Researcher: The target is a Tyr recombinase domain-containing protein from Bacteroidota, possibly just one domain of it, and the binder is a nanobody.

Target sequence: MTLYTKNGQRKYLNQIERLSFLAEAKNQPIEVKLFCELLFYTGARIAEIHNLTFQNVDLGNGTVIIESLKKRRRGVYREIPIPDFLLEDIDFFAQKMQLKPRQPLWSFSLRTASRIIKKVMTLAQIHGIRCSAKSLRHGFAVHAVTIAPLTMVKKWLGHSKLETTEIYLNIVGEEEREIMRRVW

Starting nanobody: EVQLLESGGGEVQPGGSLRLSCAASGFTISDYAMSWYRQAPGKQREWVSIIFPSGSTGYAESVKGRFTISRDNAKNTLYLQMSSLRAEDTAVYYCARRHPNQPTSPREERFYWGQGTLVTVKP

Predicted complex (target, then binder):
Amino acid sequence: MTLYTKNGQRKYLNQIERLSFLAEAKNQPIEVKLFCELLFYTGARIAEIHNLTFQNVDLGNGTVIIESLKKRRRGVYREIPIPDFLLEDIDFFAQKMQLKPRQPLWSFSLRTASRIIKKVMTLAQIHGIRCSAKSLRHGFAVHAVTIAPLTMVKKWLGHSKLETTEIYLNIVGEEEREIMRRVW
Amino acid sequence: EVQLLESGGGEVQPGGSLRLSCAASGFTISDYAMSWYRQAPGKQREWVSIIFPSGSTGYAESVKGRFTISRDNAKNTLYLQMSSLRAEDTAVYYCARRHPNQPTSPREERFYWGQGTLVTVKP
Repeated sequence: MTLYTKNGQRKYLNQIERLSFLAEAKNQPIEVKLFCELLFYTGARIAEIHNLTFQNVDLGNGTVIIESLKKRRRGVYREIPIPDFLLEDIDFFAQKMQLKPRQPLWSFSLRTASRIIKKVMTLAQIHGIRCSAKSLRHGFAVHAVTIAPLTMVKKWLGHSKLETTEIYLNIVGEEEREIMRRVW
Repeated sequence: EVQLLESGGGEVQPGGSLRLSCAASGFTISDYAMSWYRQAPGKQREWVSIIFPSGSTGYAESVKGRFTISRDNAKNTLYLQMSSLRAEDTAVYYCARRHPNQPTSPREERFYWGQGTLVTVKP
């Protein structure tokens, strides 16, 4: 996996782009807003967020339980904390829609979800190769490795090997001195 | 210092009612999601109810319609009104608030906990 094209273009959203996406997501109708926020705060794959049912929202632990969608395995889950405001909004939405525990959270197809993400990104002035959910996930990972233990980021991303997660460390070299100050 | 002090537990007959209280200090309860948990002997601690800063509430399926979470912001106190109590409701009940640094902490350290109050529903 590489974080740059052969022409040297970033495949991941930087922090400005991530925050622009989040700001635009908050302007969307509630269902689209919640879908975008879940992608932003979890770093999960678009198909994994699309796969969520109401029972995957754990009000007690303040988490979402996500099935890791790997071709080699099914039934593998990971639990990712989300902010309390997002937890509250999802619960309110699910109650308003009278969703049953096994019922999908979303009314739209995965194809439509992809189109929605591209539209929100375009409104946030994100164009080209970064205009996809994958760049949002990469951007989450680049940000997360600057503030969380690598093993925790591995868990949240659903990586089976730490080496997969380690590629994101190559991006934060400039911030490395600031991280080291917190060790000192 | 954040402190949570539960009270109001006791013995009750099936079908009876109890009101649990949780006095909070060191923070303003209306600024945080506040929860009740319970732990029966030999079982894992389970979530019971939550109240969010907005006042919106959530309940475990096993207690919906029987328990009501509320708060009194002037007294900085969280409540759990329990009615139609059953033997399976027998447990130590805990008040909890999530810790601000929760994403990177072990699960148990993601909460401030009270010491608990025992509720016994006679069989």

Where is the site?

Modeller: The modelled site spans the target loop from D58 to G62, strand residues including E79, and helical residues including D84, L87, E88 and M152. Numbering runs sequentially along each chain, without an antibody scheme. All structures and binding effects here come from computation rather than measurement.

Researcher: What happens with R to L at position 98 and F to V at position 111, both in the binder's CDR3?

Modeller: The starting design has no reliable pose, so their original contacts are unknown. The pair scores below the parent, meaning the best design so far. The pose stays uncertain, leaving no contacts to explain why.

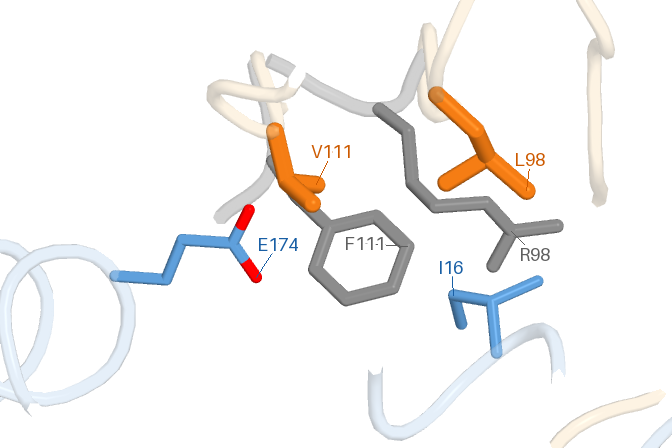
R to L at position 98 and F to V at position 111 are overlaid near target I16 and E174, with old side chains gray, new ones orange and target residues blue. Dashes in these pictures mark polar contacts in a single prediction; some don't hold up in repeat predictions, and the text doesn't count them.

Researcher: And F to N at position 52 in CDR2, with P to W at position 103 in CDR3?

Modeller: Neither old residue has known partners. The combination is computed to be unfavorable, and with no dependable placement, I cannot say why.

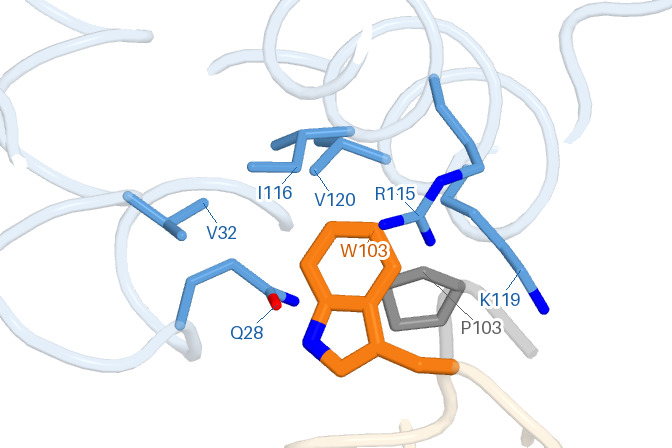
P to W at position 103 is overlaid near target Q28, V32, R115 and K119.

Researcher: What about F to Q at position 111 alone?

Modeller: Binder F111 has no assignable contacts. This mutation is predicted to be harmful. The pose remains unresolved, though both replacements tried here would fit a preference for the aromatic ring.

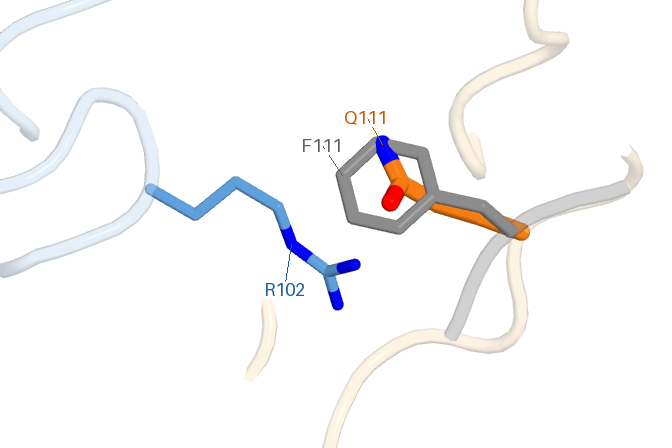
F to Q at position 111 is overlaid beside target R102.

Researcher: How does P to N at position 53, in CDR2, fare?

Modeller: The proline's contacts are likewise unknown. The modelled interface improves, and this design becomes the parent. It has a credible pose, with binder N53 just brushing target E88. So light a contact explains little; removing the rigid proline may let CDR2 settle against the helix.

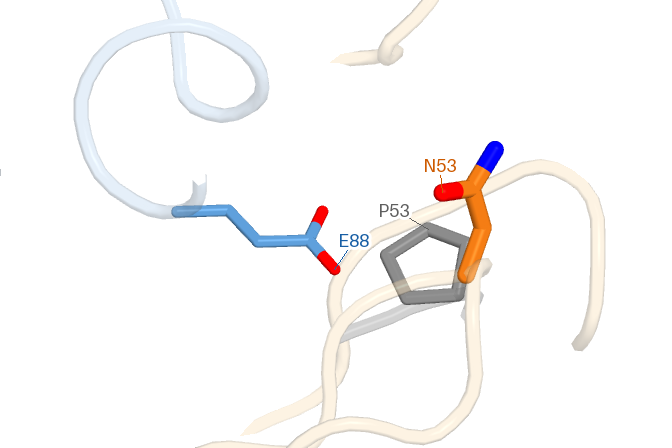
P to N at position 53 is shown with target E88.

Researcher: On that parent, what about A to N at position 33, F to K at position 52 and N to Y at position 101?

Modeller: Binder A33, in CDR1, rests against target D84, F52 lies on target L87 and E88, and N101, in CDR3, grazes target F85. The set is predicted to be damaging. The pose becomes uncertain, perhaps because lysine cannot replace the ring's flat packing surface, though any of the three could be responsible.

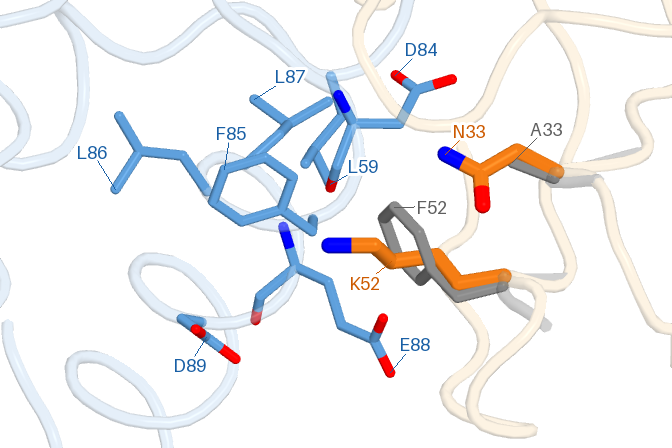
F to K at position 52 and A to N at position 33 are superimposed near target D84, L87 and E88.

Researcher: Take A to E at position 33, N to D at position 101 and E to D at position 108.

Modeller: Binder A33 meets target D84, N101 skims target F85, and E108, in CDR3, has no consistent partner. This design scores far below the parent and cannot be placed reliably. Added negative charge near target D84 is a plausible cause.

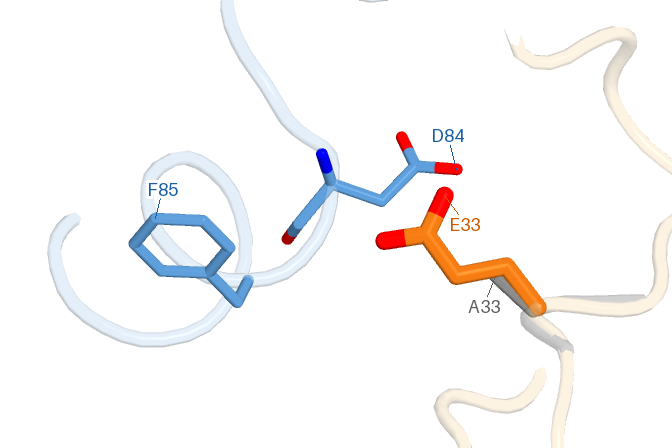
A to E at position 33 is superimposed beside target D84 and F85.

Researcher: What of F to M at position 52 with R to G at position 98?

Modeller: Binder F52 covers target L87 and E88. Binder R98 lies against target D84, forms a salt bridge with it, and hydrogen-bonds to the backbone of target L59 and G60. The modelled interface deteriorates sharply, leaving no clear pose. Glycine can supply none of those side-chain interactions, which probably contributes.

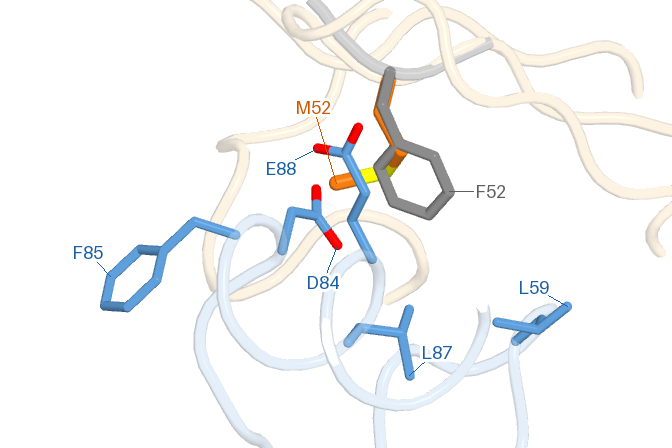
F to M at position 52 is overlaid among target L59, D84, L87 and E88.

Researcher: And F to Y at position 52, T to F at position 57 and N to R at position 101?

Modeller: Besides binder F52 on the helix, T57 in CDR2 lightly touches target D91 and Q95, and N101 grazes target F85. The combination is computed to be unfavorable, with an uncertain pose. All three side chains grow, so crowding is possible.

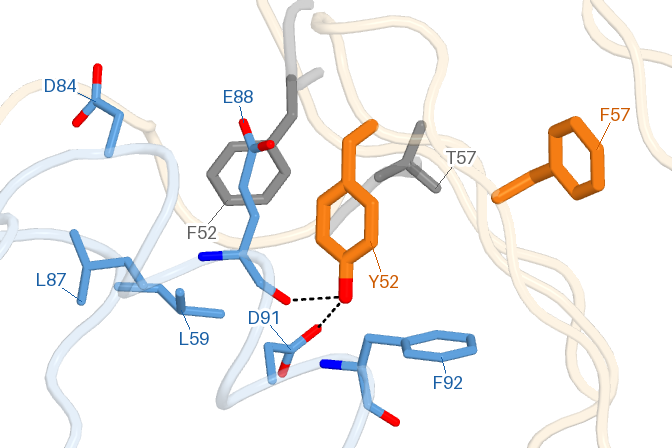
F to Y at position 52 and T to F at position 57 appear with target L87, E88, D91 and F92.

Researcher: What about F to L at position 52, G to R at position 58 and R to Y at position 98?

Modeller: Binder G58, in CDR2, has no stable contact, while F52 meets the target helix and R98 links the target loop with D84. This set is predicted to be very harmful. No trustworthy pose remains. Tyrosine cannot form the salt bridge and leucine offers less surface, and either could matter.

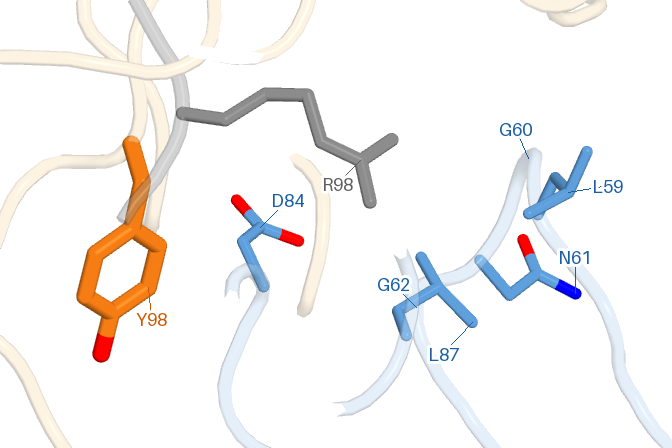
R to Y at position 98 is superimposed near target L59, G60, N61 and D84.

Researcher: How about just S to N at position 54?

Modeller: Binder S54, in CDR2, hydrogen-bonds to target E88. The mutation is computed to be strongly unfavorable, and the placement becomes unreliable. Asparagine can also donate hydrogen bonds, so serine's small size and short reach may be what counts.

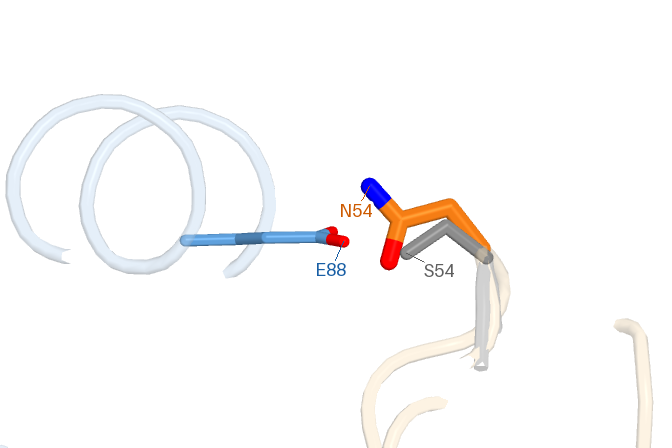
S to N at position 54 is overlaid beside target E88.

Researcher: And S to R at position 54?

Modeller: This replaces the same hydroxyl bonded to target E88. The design scores far below the parent, without a settled pose. Although arginine complements glutamate in charge, both substitutions suggest there is little room here.

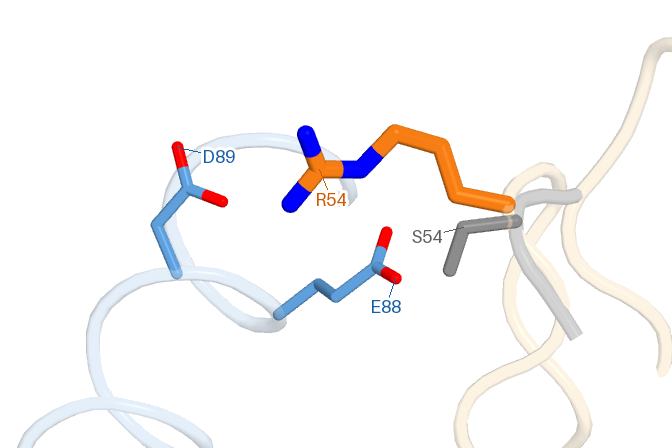
S to R at position 54 is overlaid near target E88 and D89.

Researcher: What does F to Q at position 52 do alone?

Modeller: It removes the ring lying across target L87 and E88, and is predicted to be severely damaging. The binder has no convincing placement. This isolates position 52 and suggests that a polar amide is a poor substitute for hydrophobic packing on the helix.

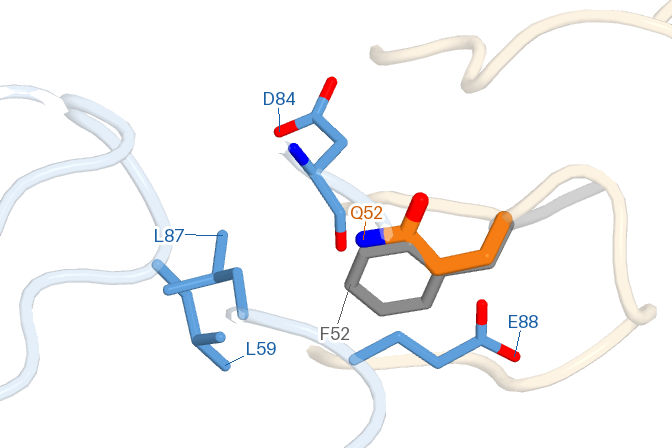
F to Q at position 52 is superimposed among target L59, D84, L87 and E88.

Researcher: Consider S to N at position 35, H to R at position 99 and T to L at position 104.

Modeller: Binder S35 in CDR1 and T104 in CDR3 lack persistent contacts, while the backbone of H99 hydrogen-bonds to target D84. The modelled interface improves greatly, and all three mutations enter the parent.

Binder N35 only brushes target L59 and G60, and R99 and L104 have no steady partners. Elsewhere, binder R98 now rests on target N61 and bonds to its backbone, and binder R110 gains a salt bridge with target E79. Binder Y37 loses its hydrogen bond to the backbone of target G60. The benefit may come from a repositioned CDR3, but no single mutation can take the credit.

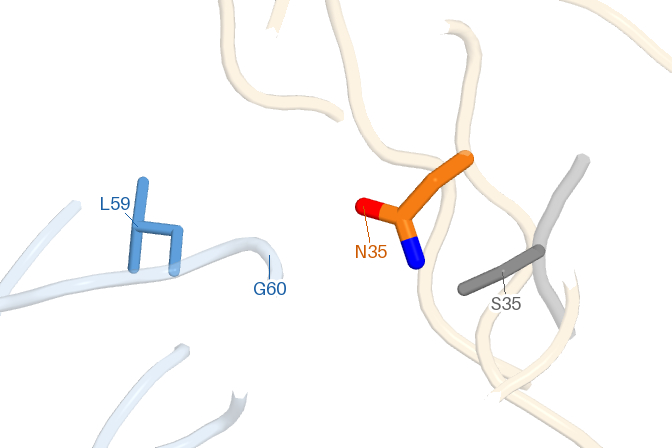
S to N at position 35 is shown with target L59 and G60.

Researcher: From there, what about S to N at position 56 with R to E at position 98?

Modeller: Binder S56, in CDR2, skims target E88, while R98 engages target N61 and D84. The pair is computed to be highly unfavorable, with no reliable pose. The charge reversal probably turns attraction to target D84 into repulsion, though position 56 may contribute.

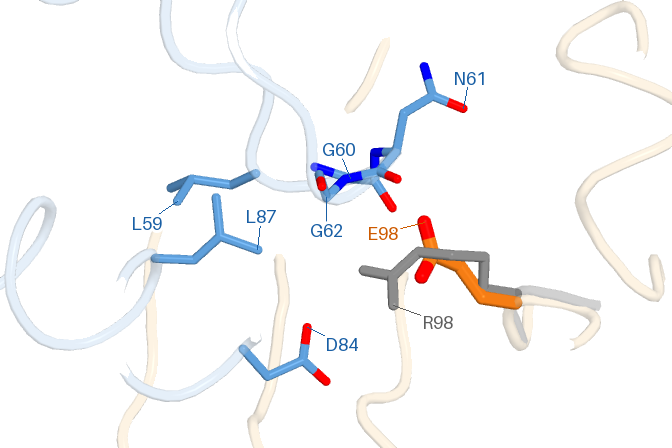
R to E at position 98 is overlaid near target G60, N61 and D84.

Researcher: And F to L at position 52 with R to Y at position 107?

Modeller: Binder F52 sits on target L87 and E88, and R107, in CDR3, forms salt bridges with target D58 and E79. The modelled interface deteriorates severely. The pose is uncertain, plausibly because aromatic packing on the helix and a complementary charge disappear together.

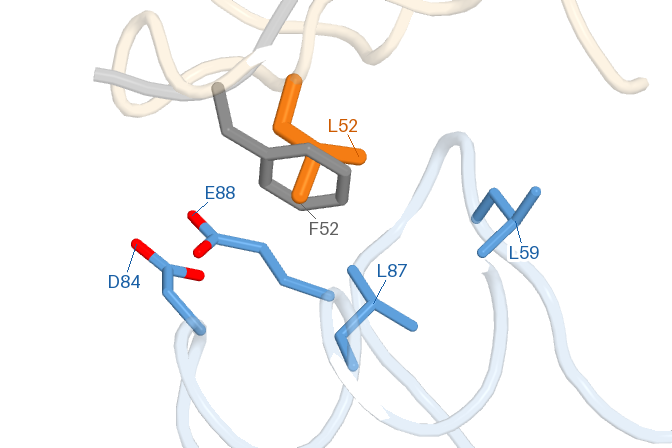
F to L at position 52 appears with target L59, D84, L87 and E88.

Researcher: What about R to H at position 99 with P to W at position 103?

Modeller: Binder R99 has no regular partner, and P103 leans on target M152. The pair is predicted to be advantageous and is carried forward. Binder W103 also lies against target M152, the restored H99 makes no steady contact, and binder Q102 gains a hydrogen bond to the backbone of target N61.

Tryptophan's broad ring may cover the methionine better, but its effect is not isolated. Its earlier, unfavorable appearance came on a different parent and alongside the loss of binder F52.

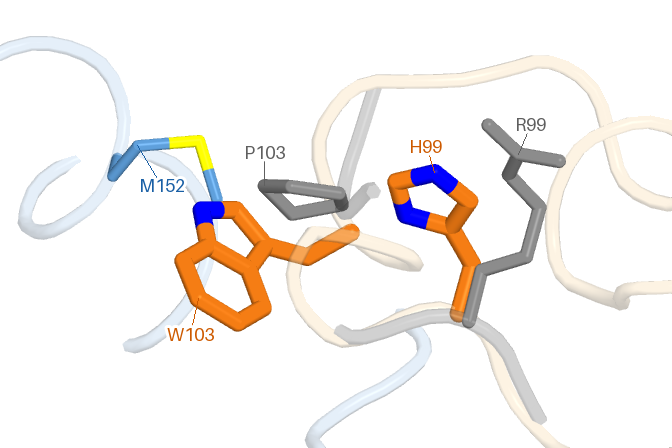
P to W at position 103 and R to H at position 99 appear with target M152.

Researcher: How does I to Y at position 50 fare?

Modeller: Binder I50, in CDR2, nestles against target L59. The design scores far below the parent and loses its dependable pose. Tyrosine is probably too bulky or too polar for this aliphatic contact.

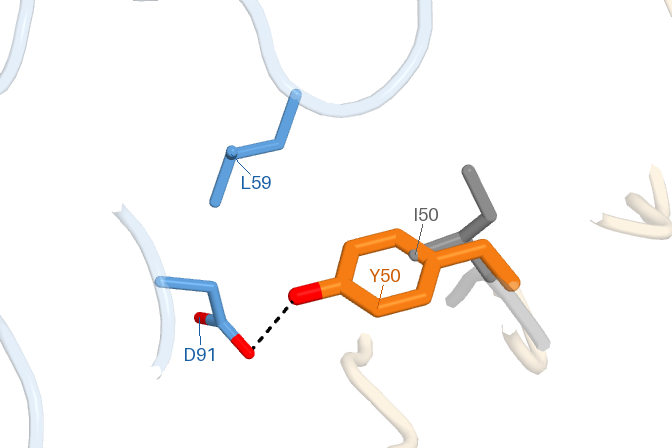
I to Y at position 50 is shown with target L59 and D91.

Researcher: Which design ranks highest overall?

Modeller: The one carrying S to N at position 35, P to N at position 53, P to W at position 103 and T to L at position 104. It scores far above the start, with a confidently predicted interface.

Its sequence: EVQLLESGGGEVQPGGSLRLSCAASGFTISDYAMNWYRQAPGKQREWVSIIFNSGSTGYAESVKGRFTISRDNAKNTLYLQMSSLRAEDTAVYYCARRHPNQWLSPREERFYWGQGTLVTVKP

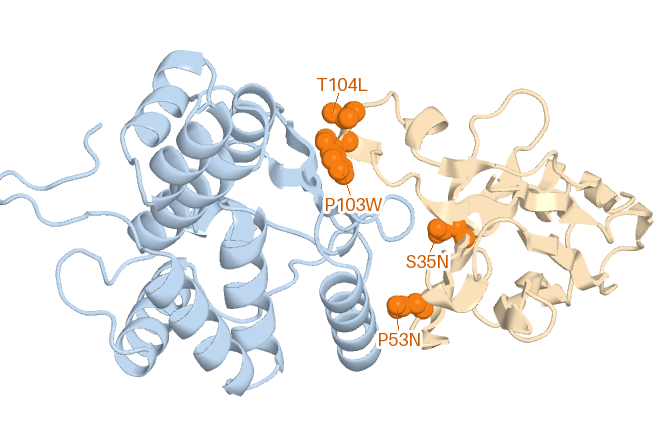
The whole complex shows the target in pale blue and the binder in pale orange, with side chains that differ from the start as orange spheres.

Researcher: What does this target want from a binder?

Modeller: The predictions favor arginines facing its acidic residues: binder R98 with target D84, R107 with target D58 and E79, and R110 with target E79, although R110 also sits near the like-charged target K155. The target loop's backbone takes hydrogen bonds from binder R98 and Q102.

They also favor fitted hydrophobic packing: binder F52 on target D84, L87 and E88, I50 on target L59, and W103 on target M152, with the binder's F111 and framework W47 against the loop. Small hydroxyl side chains at binder positions 54 and 56 suit target E88, and asparagine is preferred to proline at position 53.

Single mutations argue against larger residues at position 54, tyrosine at 50, and glutamine at 52 or 111. Less directly, the combined mutations argue against other replacements of binder F52, removing R98 or R107, and adding negative charge near target D84.